# Mutating a minibinder against a Bacteroidota polysaccharide deacetylase family protein

The target is a polysaccharide deacetylase family protein from a Bacteroidota bacterium, or possibly one domain of it.

Target sequence: MYLNKIPGIVHRIYGAYLWRYNTQSPDLYLTFDDGPHPEITPWVLDQLKEFNARATFFVVGKNVQQYPEIVHRAIDEGHSIGNHSYSHLNGWDTDSSVYLKDFLRAQRSLVEYTGYHTRLFRPPYGKVKRDAAKRIMRTHKMVMMDVISGDFDLNNTGKDCQRIVIQHAKPGSIILLHDSDKAWDRLEYALPRLLRDLTAKGFQFLPIGEARAKAQAARLASSQ

Starting binder: MTKEQKKELLEVLKAYLAYEQFFGDDDPDEPDQKVFRIVEKFLDKNGLTWKEFKEFYKEFLKQ

Structure prediction before any mutation:
């Protein structure tokens, strides 16, 4: 069993992690785990472009190595990239030293194949041991979520996932989706519809936490 | 239980589920105590036991 909405008490007692933004601005933060995927991720990027939306992609390092051009496209279109480990290990089933080496391998993969230096990490399955998390948070923001769409759950329809997101989304929500085969059937139905519905409610879709990195890139570009 | 007590119970049950989902690691040397303190504060305030809480949690998981 899992929650579709993570309660505010959890955000408060685990306040070192980013669960949502504390804002009244009508801003939402769509996030996609497990990509890049050779077909699904480009489709997601097309949908986001249609709605002038920006999002955050927590990418698996071996997928980055295989499809770096898709990550380049995401960066060029103004999305943020986060580290999602190299091998998608379950941090509770993995020795912390092995997990940290895998995390670092993913970080190197992103830099090597895309030149992108992310400071965002989301643990696969949302599971990381406390000592590994402390080490990762020396350099990265640990990003969790406010709303879990359930797009991975075979018991959900795409319509269920659409409803879940629309019912729970509020200003500052970080919303979990997956650009992966396991989520495709629900994602294909839900994503364009939730973008339409939430845009109609006056929400904007913004990337997580790269304002400093984006501002730095803009300063370099303007300096010619 | 009052309407307010039921609302507080539901919030605590959800916090406990989130703990099991994200922070209930299998490291016996450093168990996370934050959620347990929240549950214990709720139990003390309402005169409830851990046994009663676990029965509420069991019923909560069936939904």
């Amino acid at each position: 069993m899992y929650l579709n909405k993570i309660p505010g008490i959890v955000h408060r007692i685990y306040g070192a992690y980013l669960w949502r933004y504390n804002t009244q601005s009508p801003d939402l933060y769509l996030t996609f785990d497990d990509g890049p995927h050779p077909e699904i991720t480009p489709w997601v990027l097309d949908q986001l472009k249609e709605f002038n939306a920006r999002a955050t992609f927590f990418v698996v390092g071996k997928n980055v190595q295989q499809y770096p051009e898709i990550v380049h496209r995401a960066i060029d279109e103004g999305h943020s990239i986060g580290n999602h480990s190299y091998s998608h290990l379950n941090g509770w089933d993995t020795d912390s030293s092995v997990y940290l080496k895998d995390f670092l391998r993913a970080q190197r993969s992103l830099v090597e194949y895309t030149g992108y230096h992310t400071r965002l990490f989301r643990p696969p399955y949302g599971k990381v041991k406390r000592d590994a998390a402390k080490r990762i948070m020396r350099t990265h923001k640990m990003v969790m979520m406010d709303v879990i769409s359930g797009d991975f759950d075979l018991n959900n329809t795409g319509k269920d996932c659409q409803r879940i997101v629309i019912q729970h989304a509020k200003p500052g929500s970080i919303i979990l989706l997956h650009d992966s085969d396991k989520a495709w059937d629900r994602l294909e139905y839900a994503l364009p519809r939730l973008l339409r519905d939430l845009t109609a409610k006056g929400f904007q879709f913004l990337p997580i936490g790269e304002a400093r990195a984006k501002a730095q890139a803009a300063r370099l570009a303007s300096s010619q | 239980m009052t309407k307010e007590q039921k609302k507080e119970l539901l919030e605590v049950l959800k916090a406990y589920l989130a703990y099991e989902q994200f922070f209930g690691d299998d490291d016996p040397d450093e168990p996370d105590q934050k959620v347990f303190r929240i549950v214990e504060k709720f139990l003390d305030k309402n005169g409830l036991t851990w046994k009663e809480f676990k029965e509420f949690y069991k019923e909560f998981l069936k939904q």

Every structure and binding effect described here is computed, and nothing has been measured.

## D32H

D32H, in the binder's second helix, is predicted to impair binding, so the starting design remains the incumbent. Like aspartate, histidine rests against target Y14 and hydrogen-bonds to it, and binder D29 even gains a salt bridge to target R130. The contacts therefore don't explain the loss, though a small acidic residue may simply suit the neighborhood of that arginine.

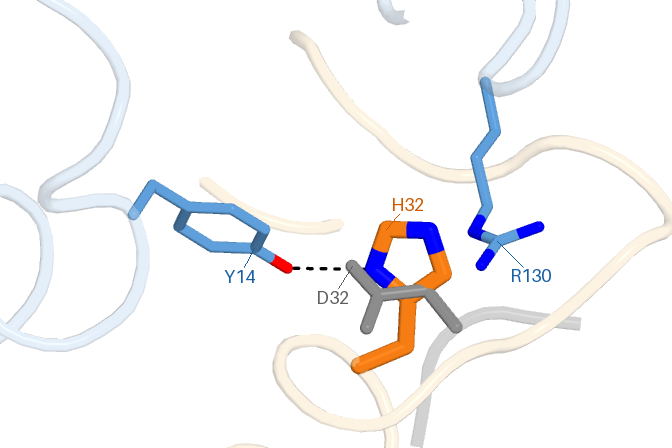
D32H beside target Y14 and R130, with the old side chain in gray, the new one in orange and target residues in blue. These views use one predicted model apiece and draw its polar contacts as dashes; the discussion ignores those that don't recur across predictions.

## F23L

In the first helix, F23L brings a large predicted loss and is dropped. Phenylalanine lies against an aromatic cluster on the target, Y14, Y17 and W19, whereas the leucine design cannot be placed reliably at all. Leucine is still hydrophobic, so the cluster probably needs the reach and flat face of a ring.

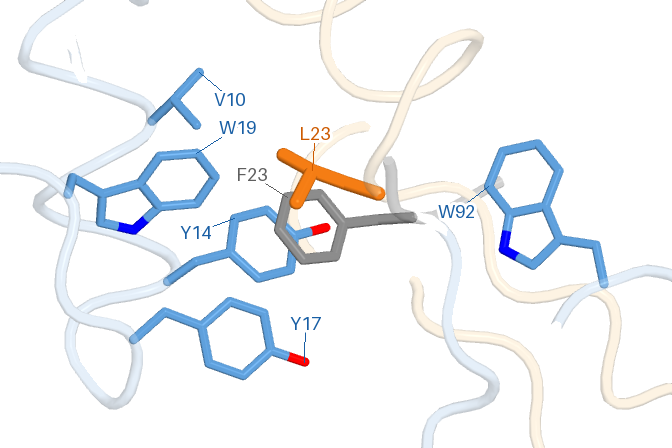
F23L among target V10, Y14, Y17, W19 and W92.

## F23I and P31W

Predicted affinity decreases sharply when F23I is paired with P31W in the second helix, and neither is kept. The ring facing the target's aromatic cluster is gone, and a proline that only grazes target R130 becomes a bulky tryptophan. No dependable binding mode emerges. Losing the ring could be enough, but the two effects cannot be separated.

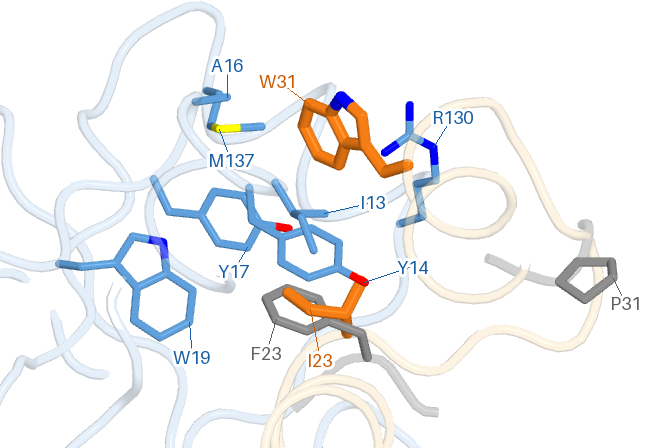
F23I and P31W with nearby target residues, including Y14, Y17, W19 and R130.

## L61I

L61I, in the third helix, leaves predicted binding essentially unchanged, and the incumbent stands. Both isomers touch target M1. This contact at the end of the target chain seems content with either branching pattern.

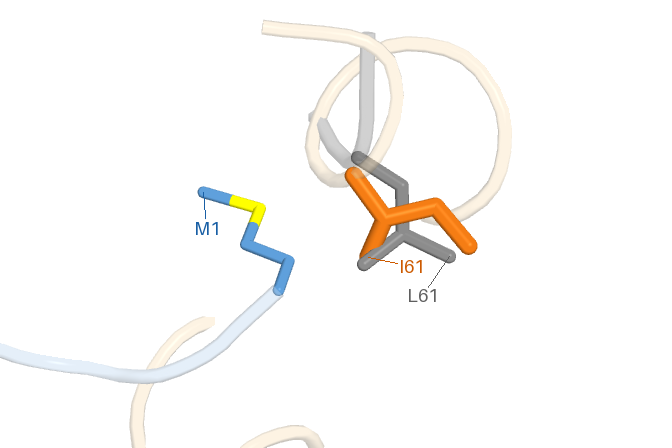
L61I next to target M1.

## F22K

The first-helix mutation F22K is predicted to impair binding severely and is discarded. Binder F22 nestles among target I6, W19, G126, M144 and M145, a largely nonpolar pocket. With lysine, the binder's position becomes uncertain. Burying a charge here would probably cost it its hydration with little in return, besides giving up the ring's fit.

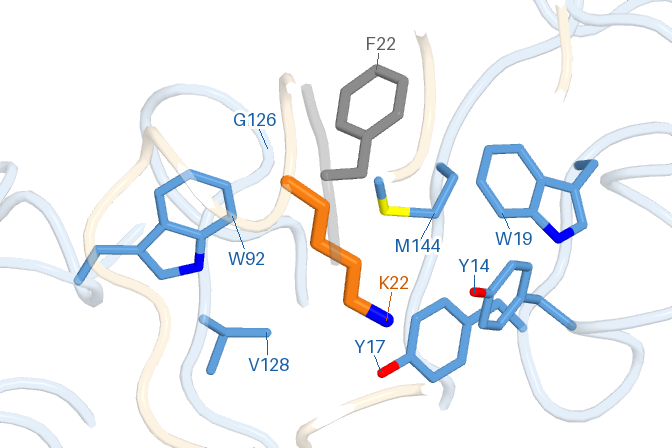
F22K laid onto the earlier design's pose, with target residues including W19, W92, G126 and M144.

## D26M

With D26M, in the loop after the first helix, predicted affinity holds about level, so aspartate stays. The aspartate only brushes target K129. Methionine lies along target V128, K129 and R130 and makes a main-chain hydrogen bond with the backbone of R130, while binder D27 gains a salt bridge to that arginine.

However, binder F22 loses contact with target W19 and M145, and binder V35 with target Y14. The loop's gains may be paid for in the hydrophobic center of the interface.

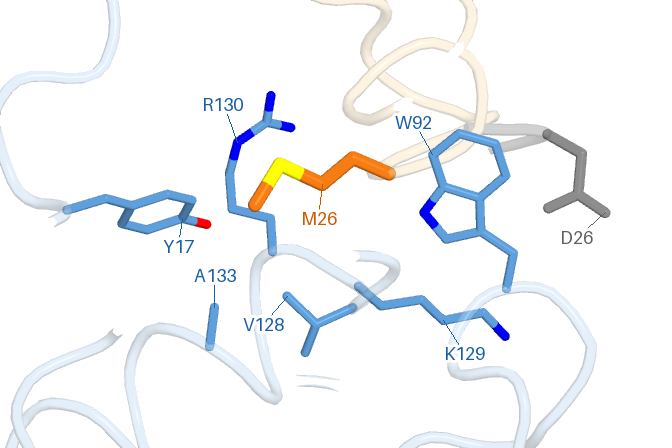
D26M with the old binder laid onto the new pose, near target residues including V128, K129 and R130.

## A18F and Q21W

Together, A18F and Q21W in the first helix produce a large predicted loss, and both are set aside. In the incumbent, A18 meets target V10 and Q21 meets target Y2. With large rings at these positions, no trustworthy complex is found. Crowding that holds the helix off the surface is plausible, but either mutation could be responsible.

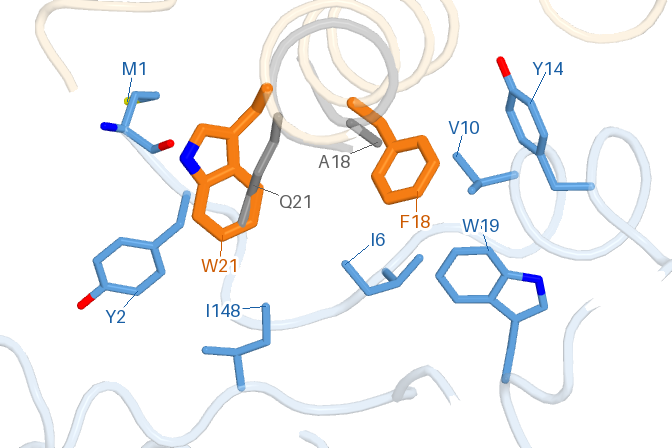
A18F and Q21W with target residues including M1, Y2, I6 and V10.

## D25Y and D27E

The loop mutations D25Y and D27E give a predicted gain, and this design becomes the incumbent. Tyrosine keeps the aspartate's contact with target W92 and extends to target K129, a sensible arrangement because a ring can lie against both an indole and the aliphatic stem of a lysine.

Binder D27 has no consistent partner, but the longer glutamate reaches target R130 and hydrogen-bonds to its backbone. It also comes close to target D131, whose like charge is presumably unfavorable. The gain belongs to the pair, since neither mutation is tested alone.

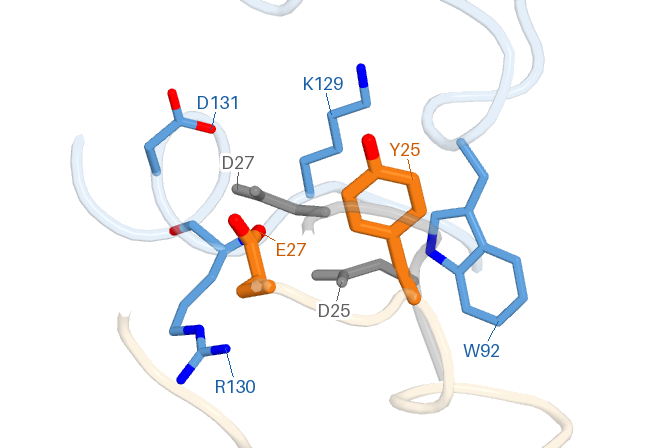
D25Y and D27E with target W92, K129, R130 and D131.

## F22W

On the new incumbent, F22W makes predicted affinity decrease steeply and is rejected. Tryptophan leaves the phenylalanine's pocket, settling against target Y2 and I148 and hydrogen-bonding to the backbone of target M1. The whole binder shifts, and despite some new contacts its F23 loses target Y17 and its Y25 loses target W92. Aromatic character is apparently not enough, and the indole is probably too big for the pocket.

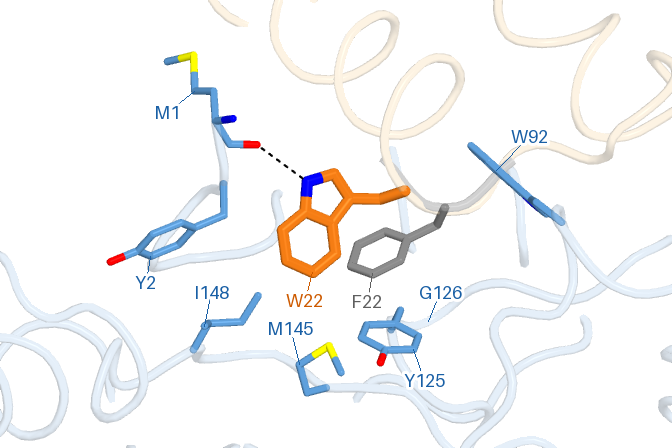
F22W with target residues including M1, Y2, G126, M145 and I148.

## F23V and V35I

Combining F23V with V35I in the second helix is predicted to impair binding, so the incumbent is retained. Valine at 23 still touches target Y14 but no longer reaches Y17 or W19, although its backbone hydrogen-bonds to target R130. Isoleucine at 35 firms up a marginal contact with target I13, while binder K34 loses its hydrogen bond to that residue's backbone. The thinner contact with the aromatic cluster is the likeliest cause, though this design does not isolate it.

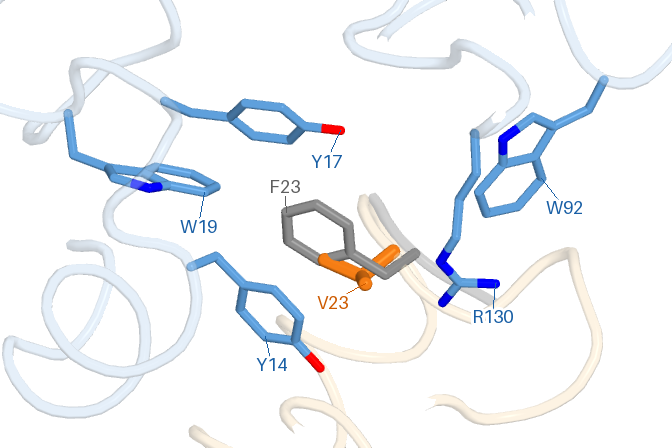
F23V with target Y14, Y17, W19, W92 and R130.

## A18G and F23L

A large predicted loss follows from A18G with F23L, both in the first helix, and neither is carried forward. The modelled complex is too uncertain to read contacts from. Glycine removes the methyl group that meets target V10 and tends to destabilize helices. But F23L alone is already very costly in the starting design, so this says little about position 18.

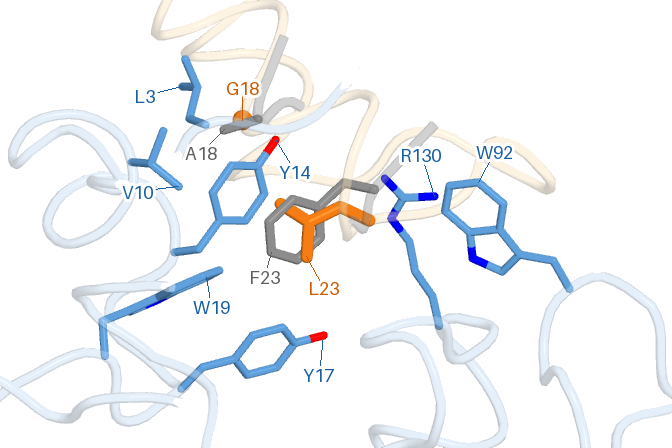
A18G and F23L with target residues including V10, Y14, Y17 and W19.

## F22L and F23Y

Mutating both phenylalanines, as F22L and F23Y, is predicted to impair binding greatly, and the incumbent stays. The binder again has no well-defined position. Leucine may underfill the pocket around target M144 and M145, and tyrosine may push a hydroxyl into the aromatic cluster without a partner for it. Either or both could account for the result.

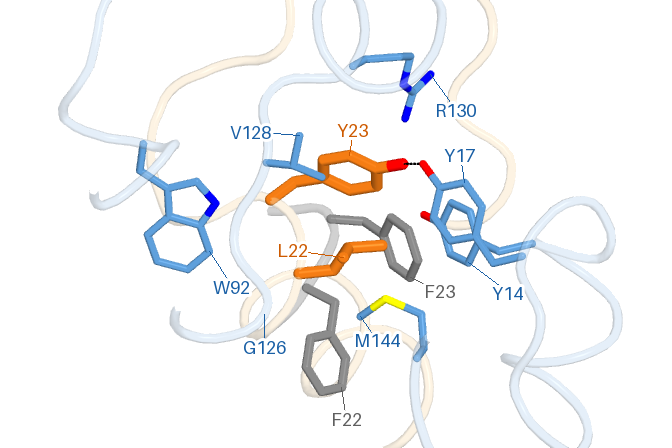
F22L and F23Y with target residues including Y14, Y17, G126 and M144.

## D32R

Predicted affinity decreases markedly with D32R in the second helix, which is not adopted. Arginine gives up the aspartate's hydrogen bond to target Y14 and only skims that residue. Hydrogen bonds from the backbone of binder E30 to target R130, and from binder K34 to the backbone of target I13, also disappear. Taken with D32H, this suggests a preference for a short, negatively charged side chain here.

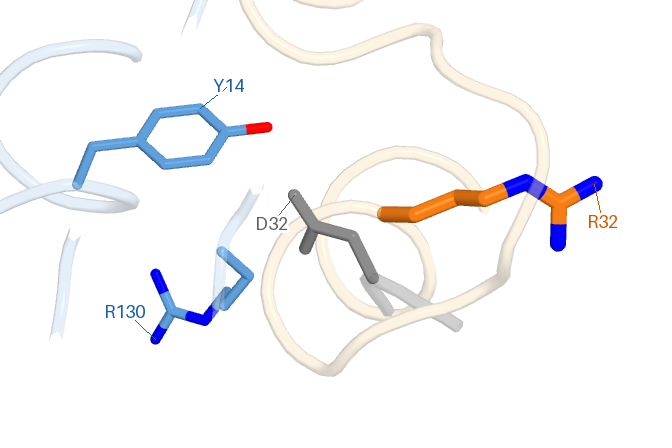
D32R beside target Y14 and R130.

## K14Q

K14Q, in the first helix, is predicted to improve binding greatly, and it joins D25Y and D27E in the incumbent. Glutamine touches target L3 just as lysine does, and a neutral side chain may be easier to accommodate beside a leucine.

The contacts that change lie farther away. Binder D26 now hydrogen-bonds to the backbone of target R130, and binder E27 bonds to that arginine through its own backbone and no longer sits close to target D131. Meanwhile, binder E30 loses its bond to the arginine, and binder D32 lies less snugly against target Y14. Much the same loop rearrangement accompanies the predicted loss with F23V and V35I, so the contacts do not fully explain this gain.

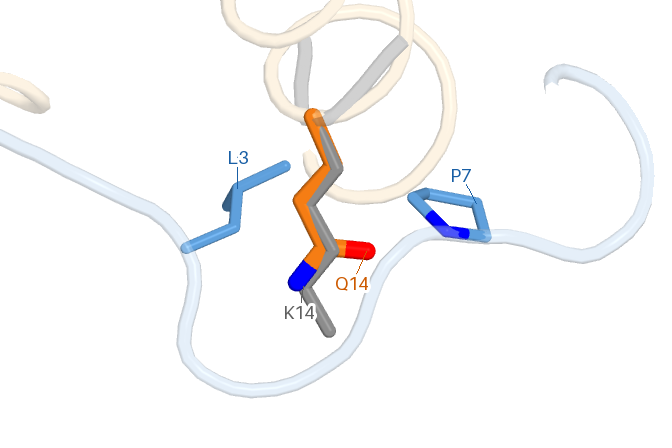
K14Q with target L3 and P7.

## E11L

E11L, in the first helix, makes no appreciable difference to predicted affinity and is not taken up. In the incumbent the glutamate has no persistent contact with the target, while leucine reaches target P7. This extra nonpolar contact is perhaps too peripheral to matter.

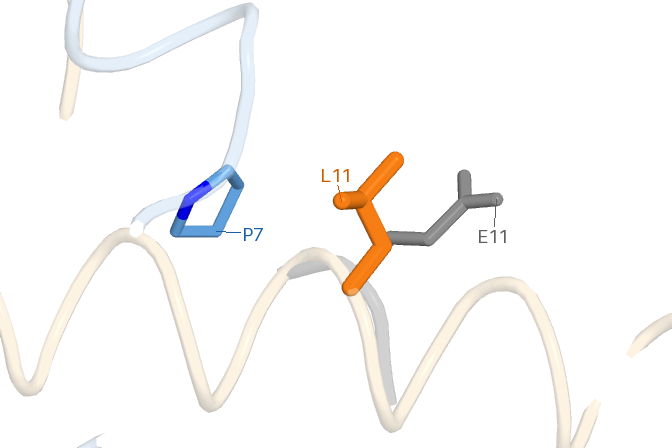
E11L next to target P7.

## The best design and what the target wants

The best design carries K14Q, D25Y and D27E, with a large predicted gain over the start and a confidently modelled interface.

Final binder: MTKEQKKELLEVLQAYLAYEQFFGYDEPDEPDQKVFRIVEKFLDKNGLTWKEFKEFYKEFLKQ

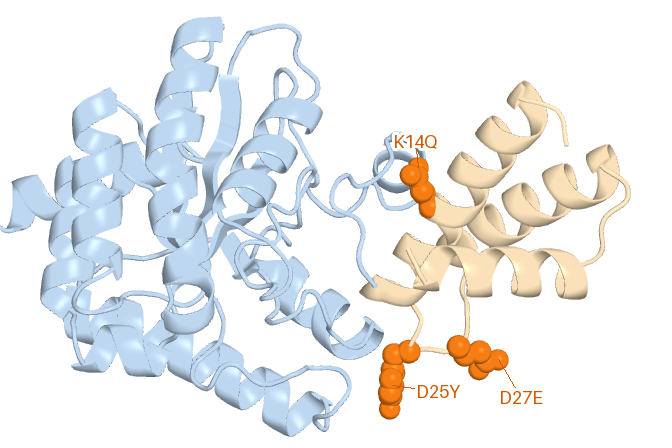
The whole final complex, with the target in pale blue, the binder in pale orange and the side chains that differ from the start as orange spheres.

Above all, the predictions favor keeping the binder's adjacent phenylalanines: F22 in the pocket of target I6, W19, G126, M144 and M145, and F23 against target Y14, Y17 and W19. Every design that replaces either one shows a predicted loss, even when the replacement is aromatic. On the same helix, they favor neutral glutamine over lysine at 14, beside target L3. Binder A18 and Q21 are reasonable to retain, although neither is tested alone.

In the binder's loop, the favored combination is tyrosine at 25, against target W92 and K129, with glutamate at 27 in an acidic stretch that engages target R130. At 32, aspartate is the preferred hydrogen-bond partner for target Y14.

The predictions argue against histidine or arginine at binder position 32 and against large rings at 18 and 21 together. They are indifferent to leucine or isoleucine at 61 and to added hydrophobic contact at 11 or 26, so touching more of this target does not by itself raise predicted affinity.